# Tuning an antibody against the mRNA interferase RelE/StbE

The target is a bacterial mRNA interferase of the RelE/StbE toxin family. The site covers two helices, the loop between them and neighbouring strands, mixing charged and nonpolar surface.

Target sequence: MAYQIAIKKSAIKSLAKIPEPYFSSLKEAIYGLADNPRPIGYKKLKGRDAYRIRVADYRIIYEIEDKILTIEVIAVGHRREIYE

Starting antibody Fv: VH: QVQLVESGGGVVRPGRSLRLSCAASGFTFSDYDMNWVRQAPGKGLEWVAYIGTYLLNKYYRDSVKGRFTISRDDSKNTLYLQMNSLRTEDTAVYYCAREDTYFDESSGLFFDKLVWGLGTTVTVSS VL: DIVMTQSPLSLSVTPGEPASISCRSSQSLVPNVLNNVVDWYLQKPGHSPQLLIYLISNRFSGVPDRFSGSGSGTEYTLKISRVEAEDVGVYYCMQHQYGRRTFGQGTKLEIK

Predicted structure:
């Protein structure tokens, strides 16, 4: 079951600033969410209806809407700069 | 100078195997997602396979799934396509292609552009 | 796999006249930031394919403004307002969703 992925404008801006090799790695991880919104190593965030996956020192924060098969990526950033 | 040089093509009978290689130079190979695309003589373009960098996710066109395997060796800057159980419809020039992603500020969108290799010819005939 | 069906497969055009190529997808395509719906490529004789239009309607750098793209859902169109001799080649629509691609069959454009 394939999900459609939306990316919040602030996350788009963050992605546009991330250099290789991390940009391609983050892109691949986001692609994978379309096939599996809860991959190995995901975490549901406490106090939020959101999830996180890790790519090296970067984090992808996203929300899942299973009823409409949609994922929204709400933040992408370095672990030191990104809060839950 | 970016170069993608494919090799390993040849003439084989149906049911046999070939392994294609794509030697990359002029860029950091491990930074880029890679694809194989083929074009049969006098026919159109056909995407074959994709491989990522970090998770090494692999995607295939349906007609080759189970028969072809894409792989990469970043220490050798080389992309591979193992082609098993070859059929006459697999006859084509095979291109390796680097996936470049750009951000277009005017549209506020990302887009991909493929950077094409030279191609290697595979002929499957009885 | 998503099937992309082009029409026509061959087109013969008098120089200066318009041309239109359509592409239909086997399922509705939803545009997003990383999953671009439809791109258009031109493969000139003896050359690698070159990107013309990305994300349905955006011209790639250096592409003349006589090329335009449009569409939504399952129907997409490339238009050339005035065909020139240099436009000869095979035109492909291509969909891209999360690492997976499908090309249309190609439309060969020739000068009459």
């Amino acid at each position: 079951m394939a999900y459609q992925i939306a990316i919040k404008k602030s996350a788009i801006k963050s992605l546009a600033k991330i250099p290789e090799p991390y940009f391609s790695s983050l892109k691949e991880a986001i692609y994978g969410l379309a096939d599996n919104p809860r991959p190995i190593g995901y975490k549901k965030l406490k106090g939020r209806d959101a999830y996180r996956i890790r790519v090296a020192d970067y984090r992808i924060i996203y929300e899942i809407e299973d009823k409409i098969l949609t994922i929204e990526v709400i933040a992408v950033g370095h672990r030191r700069e990104i809060y839950e | 100078q970016v170069q993608l040089v494919e090799s390993g093509g040849g003439v084989v009978r149906p049911g046999r195997s070939l392994r294609l290689s794509c030697a990359a130079s002029g860029f950091t190979f491990s930074d880029y997602d890679m694809n194989w695309v083929r074009q049969a003589p006098g026919k159109g373009l056909e995407w074959v396979a994709y491989i990522g960098t970090y998770l090494l996710n692999k995607y295939y066109r349906d007609s080759v799934k189970g028969r072809f395997t894409i792989s990469r060796d970043d220490s050798k800057n080389t992309l591979y396509l193992q082609m098993n159980s070859l059929r006459t419809e697999d006859t084509a020039v095979y291109y390796c292609a680097r996936e470049d992603t750009y951000f277009d500020e005017s549209s506020g969108l990302f887009f991909d552009k493929l950077v094409w290799g030279l191609g290697t010819t595979v002929t499957v005939s009885s | 796999d998503i099937v992309m069906t082009q029409s026509p497969l061959s087109l013969s055009v008098t120089p200066g006249e318009p041309a239109s190529i359509s592409c239909r997808s086997s399922q509705s395509l939803v545009p997003n930031v990383l999953n671009n719906v439809v791109d258009w490529y031109l493969q000139k004789p003896g050359h690698s394919p070159q990107l013309l239009i990305y994300l349905i309607s955006n011209r790639f750098s250096g592409v003349p403004d006589r090329f335009s793209g449009s569409g939504s859902g399952t129907e997409y169109t490339l238009k050339i307002s005035r065909v020139e001799a240099e436009d000869v080649g095979v035109y492909y629509c291509m969909q891209h969703q999360y690492g997976r691609r499908t090309f249309g069959q190609g439309t060969k454009l020739e000068i009459k």

All structures and outcomes here come from computed models of the complex, with nothing measured. Antibody residues carry H: (heavy chain) or L: (light chain), target residues have no prefix, and numbering is sequential along each chain. Every round alters the incumbent, the best design so far, and is compared with it.

## CDR-H1, CDR-H2 and the helix bearing Glu28

Round 1. What follows from changing H:Leu55 to Gly, H:Asn57 to Arg and L:His96 to Trp?

Result: Predicted binding is greatly reduced, and the starting design stays. Both original heavy-chain residues hydrogen-bond to Glu28 through their backbones, H:Leu55 also rests against Glu28 and Ala29, and L:His96 grazes Tyr31. The variant cannot be placed reliably on the target, so the cause is uncertain.

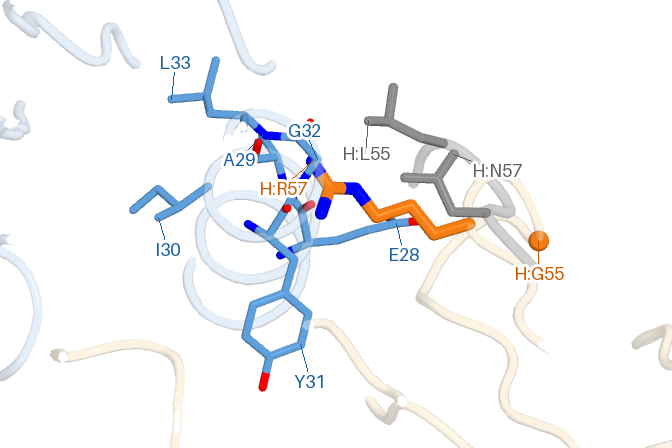
H:Asn57 to Arg and H:Leu55 to Gly, overlaid on the earlier pose near Glu28, Ala29 and Tyr31, with old side chains gray, new ones orange and target residues blue. The close-ups each come from a single predicted structure, whose polar contacts are dashed; the description keeps to bonds found in a majority of the models.

Round 2. How does the design fare with H:Asp33 to Asn and H:Leu56 to Gly?

Result: The pair is predicted to boost binding greatly and gives the new incumbent. H:Asp33 forms a salt bridge with Lys27 but lies close to the like charge of Glu28. Neutral Asn instead hydrogen-bonds to the Ser24 backbone, while H:Gly56 keeps the backbone bond to Glu28 and H:Thr53 gains contact with Ser24. Relief of repulsion is a plausible reason, though neither change is tested alone.

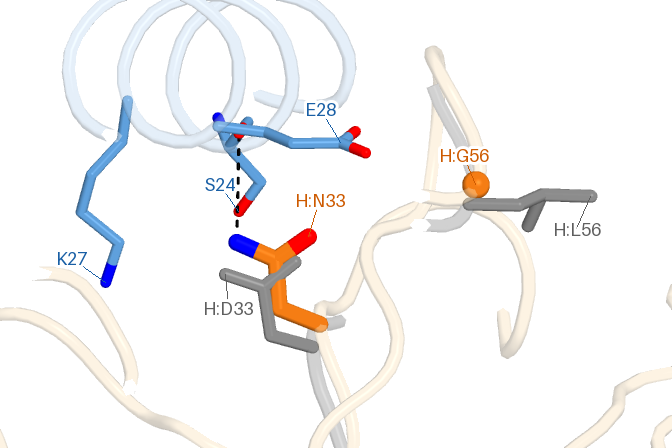
H:Asp33 to Asn and H:Leu56 to Gly, beside Ser24, Lys27 and Glu28.

## The CDR3 loops and their neighbours

Round 3. What comes of H:Phe103 to Trp, H:Asp112 to Glu and L:Asn35 to Gln?

Result: These changes are predicted to diminish binding and are dropped. Trp covers Ile12 and Ala16 as Phe does, Glu keeps the Lys27 salt bridge and adds a hydrogen bond to Tyr31, and L:35 makes no steady contact either way. The contacts do not explain the decline.

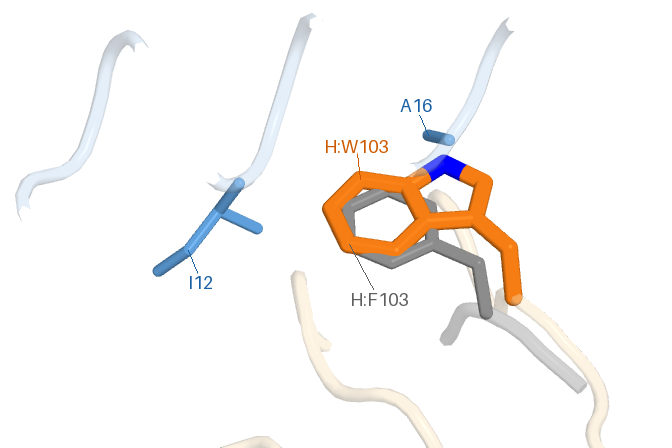
H:Phe103 to Trp, beside Ile12 and Ala16.

Round 4. What is the effect of H:Asn57 to His with L:Tyr98 to Lys?

Result: The pair is predicted to be very damaging, so the incumbent stands. His preserves the contacts with Glu28. In CDR-L3, L:Tyr98 lies against Ile5, Tyr31 and Ala34 and hydrogen-bonds to the Ile5 backbone. Lys loses both links to that strand residue, making it the likelier cause.

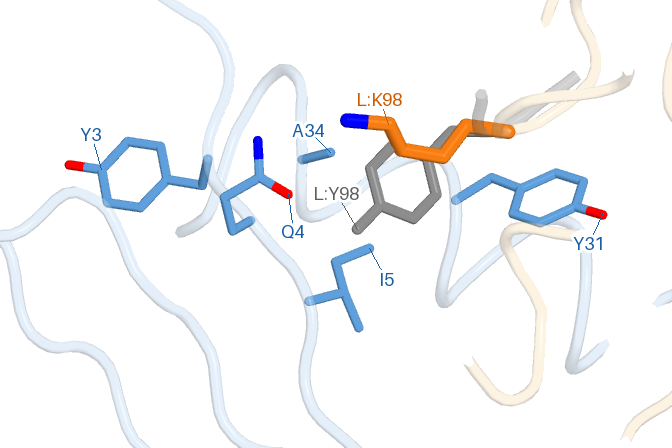
L:Tyr98 to Lys, with Ile5, Tyr31 and Ala34.

Round 5. How do H:Tyr50 to Glu, L:Val30 to Tyr and L:Tyr98 to Trp perform together?

Result: Predicted binding is sharply reduced, and none is kept. In the incumbent, H:Tyr50 touches Tyr31, L:Val30 touches Gln4 and L:Tyr98 bonds to Ile5. The variant has no trustworthy modelled position, so its contacts cannot be compared.

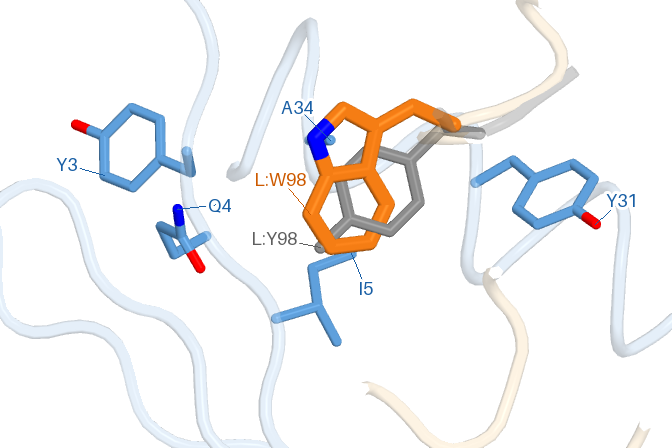
L:Tyr98 to Trp, with Gln4, Ile5, Tyr31 and Ala34.

Round 6. What about H:Leu55 to Phe and H:Glu99 to Asp?

Result: The pair is predicted to be tolerated, without displacing the incumbent. Phe retains the contacts with Glu28 and Ala29 and also reaches Val55, while the shorter acid still pairs with Lys27. Both positions appear to allow a different size when the chemistry is preserved.

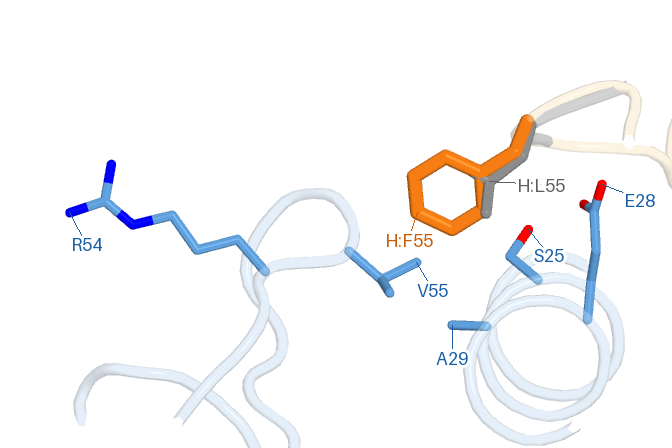
H:Leu55 to Phe, near Glu28, Ala29 and Val55.

Round 7. Where do H:Gly52 to Ala and H:Tyr59 to Leu lead?

Result: They are predicted to diminish binding severely and are discarded. H:Gly52 only skims Glu28, and H:Tyr59 brushes Tyr31, Gly32 and Asp35. Glycine may allow a close approach or loop shape that Ala hinders, but with no dependable pose for the variant this is conjecture.

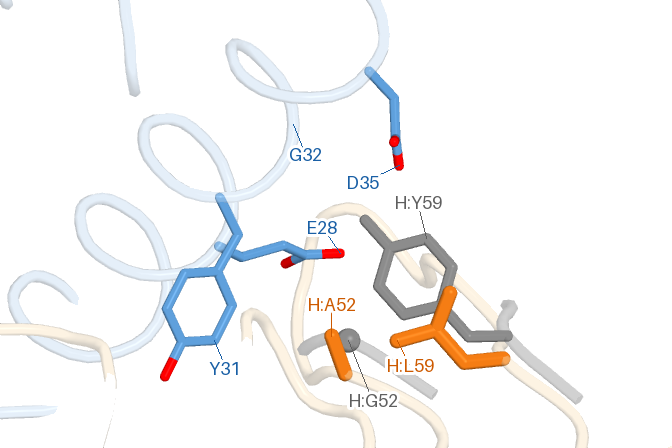
H:Tyr59 to Leu and H:Gly52 to Ala, near Glu28, Tyr31, Gly32 and Asp35.

Round 8. What happens with H:Glu99 to Tyr and L:Gln97 to Ser?

Result: Predicted binding is much reduced, leaving the incumbent in place. Tyr gives up the Lys27 salt bridge and leans on Glu28, while L:97 loses a faint contact with Gln4. Elsewhere, heavy-chain contacts with Ser24 and Tyr31 disappear. Since Asp is tolerated at H:99, the lost charge or added bulk probably matters.

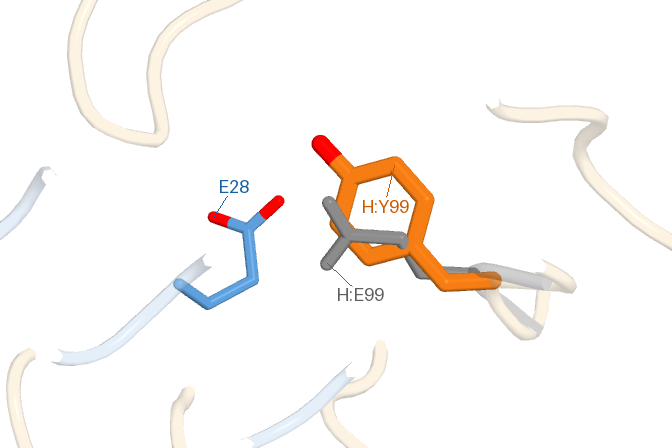
H:Glu99 to Tyr beside Glu28, with the earlier binder overlaid on the new pose.

Round 9. How does the interface respond to H:Phe103 to Ile and L:Tyr98 to Trp?

Result: The combination is predicted to be highly damaging and is set aside. Ile adds Leu15 and Phe23 to the contacts of Phe, but Trp trades all of the tyrosine's partners for Ala2. The antibody shifts: H:Tyr54 gains contacts while other heavy-chain residues let go of Ser24 and Tyr31. The new contacts apparently do not make up for the old arrangement.

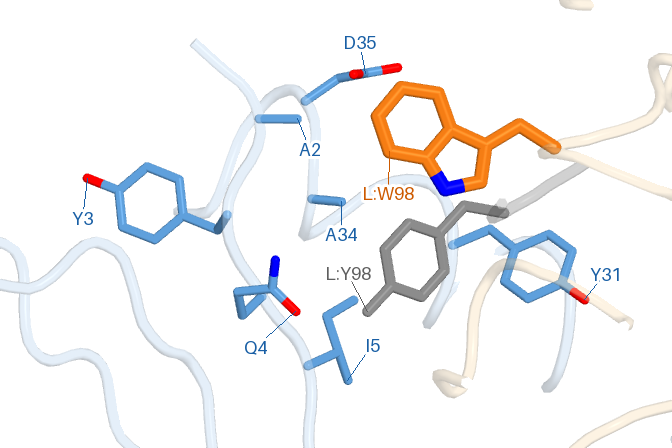
L:Tyr98 to Trp, with Ala2, Ile5, Tyr31 and Ala34.

## The rim and centre of the site

Round 10. What do H:Asp31 to Tyr, H:Gly108 to Asp and L:Gln97 to Leu bring?

Result: Predicted binding is improved, and this becomes the incumbent. Where H:Gly108 hardly reaches Ile12, Asp forms a salt bridge with Lys13. H:Tyr31 keeps the contacts with Glu20, Pro21 and Ser24 while removing a negative charge near Glu20. L:Leu97 has no steady partner, and H:Tyr50 loosens from Tyr31. Better charge matching may explain the gain, but no change is isolated.

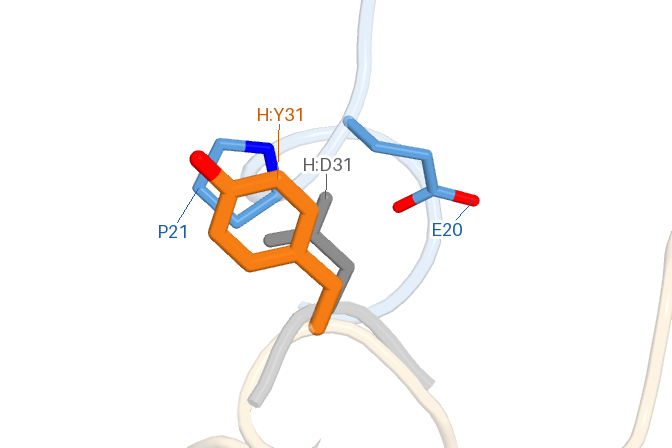
H:Asp31 to Tyr, beside Glu20 and Pro21.

Round 11. What is the outcome of H:Thr53 to Ser, H:Leu55 to Ile and H:Phe103 to Tyr?

Result: Predicted binding is essentially unchanged, and the incumbent remains. Ser loses contact with Ser24 and Tyr with Ile12, while Ile sits against Glu28 and Ala29 as Leu does. The backbone bonds from H:53 and H:55 to Glu28 survive, which may be why little is lost.

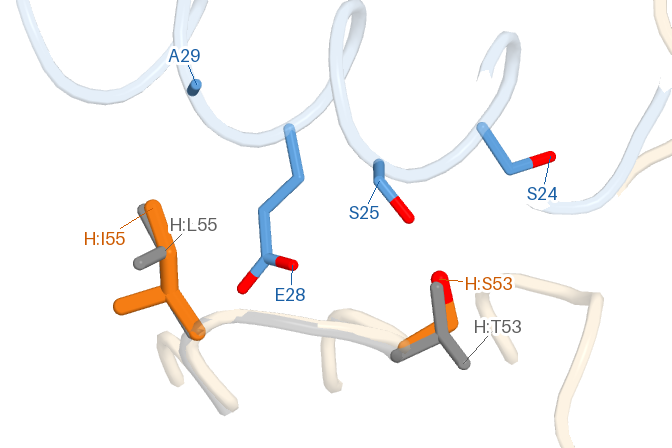
H:Leu55 to Ile and H:Thr53 to Ser, near Ser24, Glu28 and Ala29.

Round 12. How do H:Tyr54 to Phe, L:Leu97 to Val and L:Tyr98 to Phe turn out?

Result: The set is predicted to diminish binding greatly and is not adopted. Both rings keep their nonpolar contacts, but without hydroxyls H:54 loses its hydrogen bond to the Ala56 backbone and L:98 its bond to the Ile5 backbone. L:97 still has no steady contact. One or both hydroxyls therefore seem important.

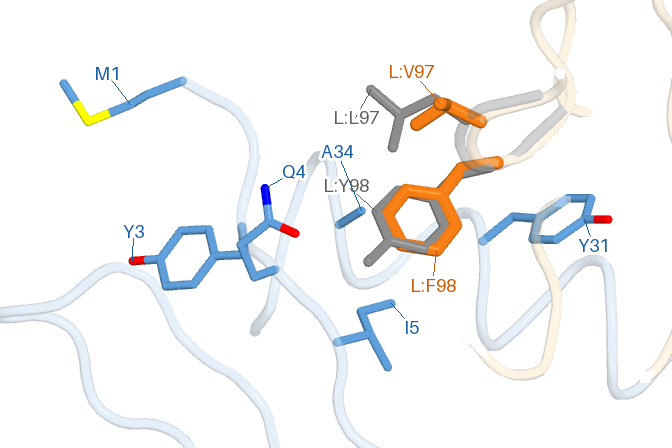
L:Tyr98 to Phe and L:Leu97 to Val, with Met1, Ile5, Tyr31 and Ala34.

Round 13. What follows from H:Tyr31 to Phe, H:Asn33 to Asp and H:Leu55 to Gly?

Result: Predicted binding is steeply reduced, so the incumbent holds. Phe preserves the contacts at H:31. Asp regains the Lys27 salt bridge along with the like charge beside Glu28, Gly loses its hold on Glu28 and Ala29, and H:Tyr54 parts from Val55 and Ala56. Renewed repulsion and a looser CDR-H2 could both contribute.

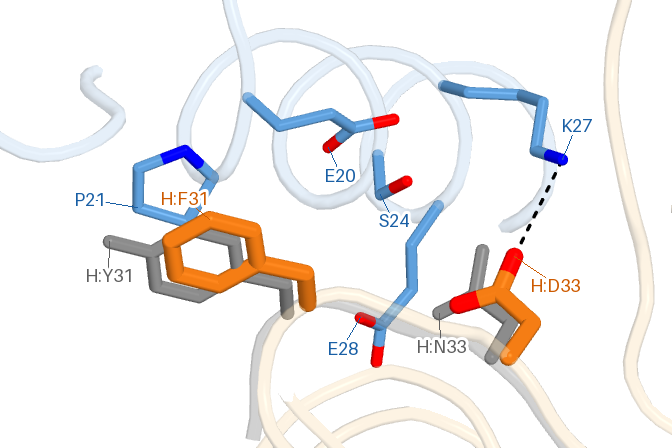
H:Tyr31 to Phe and H:Asn33 to Asp, near Glu20, Pro21, Lys27 and Glu28.

Round 14. What comes of H:Tyr50 to His, H:Tyr59 to Arg, L:Asn32 to Leu and L:Tyr98 to Glu?

Result: Together they are predicted to be severely damaging, and all are dropped. His gains a hydrogen bond to Glu28 and Arg a salt bridge with Asp35. However, both light-chain positions lose their bonds to the Ile5 backbone, and H:53 through H:55 lose their backbone bonds to Glu28. These losses seem to outweigh the new pairings.

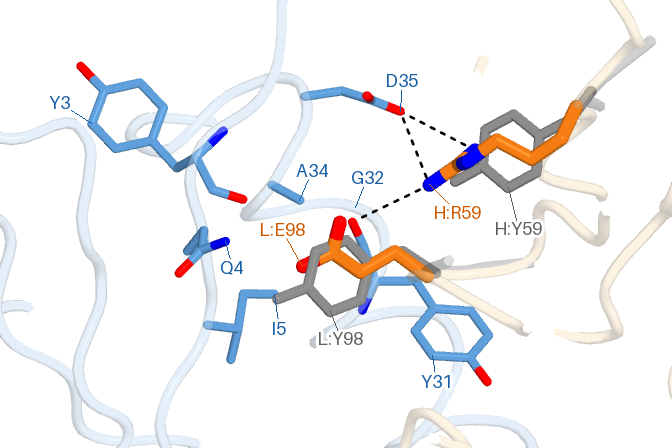
L:Tyr98 to Glu and H:Tyr59 to Arg, with Ile5, Tyr31, Ala34 and Asp35.

Round 15. How does the design fare with H:Tyr32 to Arg, H:Thr53 to Ser, H:Leu109 to Gln and L:His96 to Leu?

Result: The set is predicted to be advantageous and is carried forward in a new incumbent. Arg just reaches Glu20, where Tyr has no steady partner. Ser keeps the backbone bond to Glu28 but leaves Ser24, L:96 eases away from Tyr31, and H:109 has no steady contact in either form. Attraction to Glu20 may help, but the contacts offer no clear explanation.

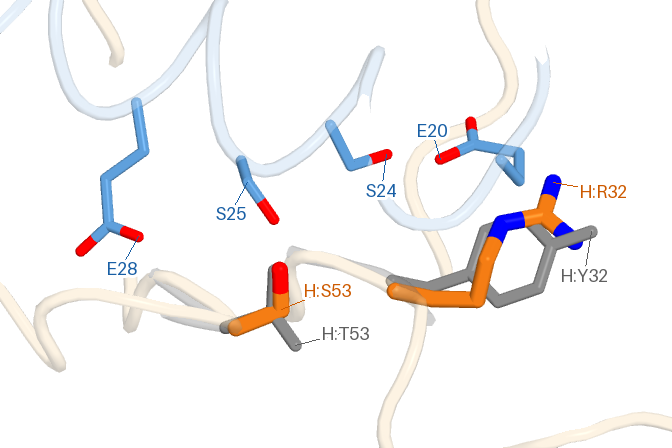
H:Thr53 to Ser and H:Tyr32 to Arg, near Glu20, Ser24 and Glu28.

Round 16. What is the effect of H:Tyr31 to His and L:Tyr98 to Arg?

Result: Predicted binding is reduced, and neither is kept. His touches Pro21 but no longer Glu20. Arg stays against Tyr31 and Ala34 but loses Met1 and Ile5, including the backbone bond, and H:Tyr54 loses its bond to Ala56. Release of Ile5 is again a likely contributor.

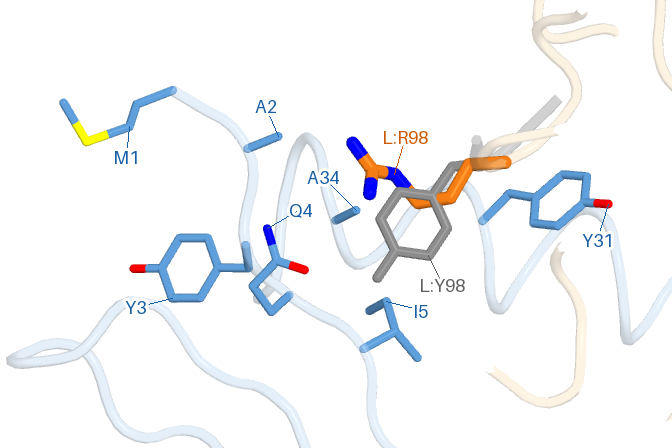
L:Tyr98 to Arg, with Met1, Ile5, Tyr31 and Ala34.

Round 17. What happens with H:Asp108 to Gly, L:Leu96 to Asn and L:Leu97 to Glu?

Result: The changes are predicted to be tolerated, and the incumbent stays. H:Asp108 by now pairs with both Lys9 and Lys13, and Gly gives up those salt bridges. L:97 loses a contact with Met1, while L:96 still grazes Tyr31. The bridges may be worth little, as is common for exposed ones, which cautions against crediting round 10 to H:Asp108 alone.

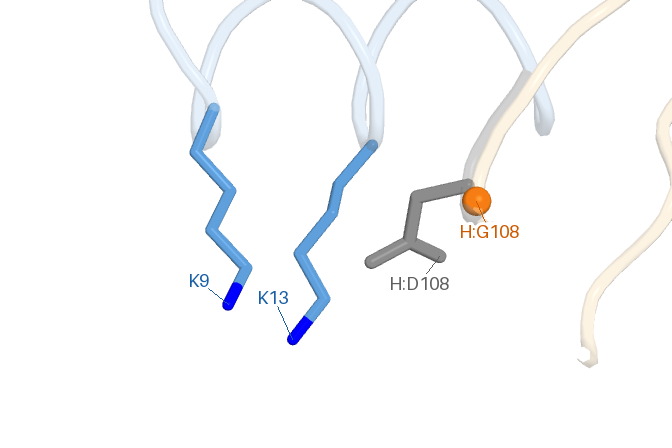
H:Asp108 to Gly, beside Lys9 and Lys13.

## The whole interface

The best design is the incumbent from round 15, which combines the changes of rounds 2, 10 and 15. Its predicted binding is greatly improved over the start, and its interface is modelled with confidence.

Final sequence: VH: QVQLVESGGGVVRPGRSLRLSCAASGFTFSYRNMNWVRQAPGKGLEWVAYIGSYLGNKYYRDSVKGRFTISRDDSKNTLYLQMNSLRTEDTAVYYCAREDTYFDESSDQFFDKLVWGLGTTVTVSS VL: DIVMTQSPLSLSVTPGEPASISCRSSQSLVPNVLNNVVDWYLQKPGHSPQLLIYLISNRFSGVPDRFSGSGSGTEYTLKISRVEAEDVGVYYCMQLLYGRRTFGQGTKLEIK

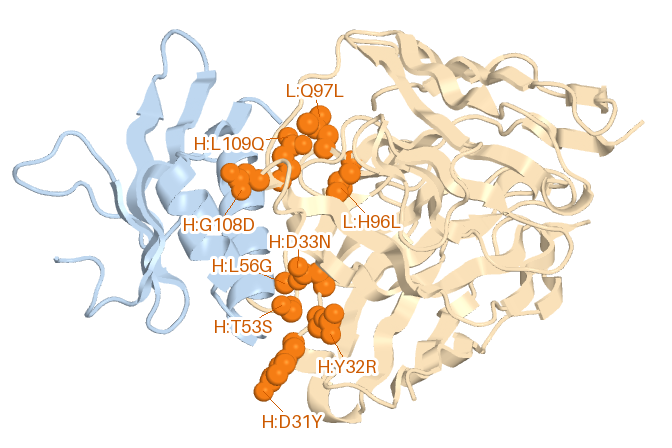
The final complex, with the target pale blue, the antibody pale orange and side chains that differ from the start as orange spheres.

Along the target's first strand, the predictions favor Tyr at L:98, with its ring against Ile5, Tyr31 and Ala34 and a hydrogen bond to the Ile5 backbone, which L:Asn32 also engages. Every variant with Lys, Trp, Phe, Glu or Arg at L:98 fares worse, although each carries other changes.

Around Glu28, they favor backbone hydrogen bonds from H:53 through H:57, Tyr at H:54 and a nonpolar side chain such as Leu, Ile or Phe at H:55. Neutral Asn at H:33, introduced with Gly at H:56, is preferred. Neighbouring Lys27 is served by acids at H:99 and H:112, while H:Phe103 and H:Phe110 cover the nonpolar patch of Ile12, Leu15, Ala16 and Phe23. There appears to be more freedom at H:108 and L:97.

The predictions argue against combinations that put an acid at H:33, Gly at H:55 or Tyr at H:99, that replace H:Gly52 and H:Tyr59 together, or that strip the hydroxyls from H:Tyr54 and L:Tyr98. Overall, they favor preserving hydrogen bonds that involve the backbone over adding salt bridges.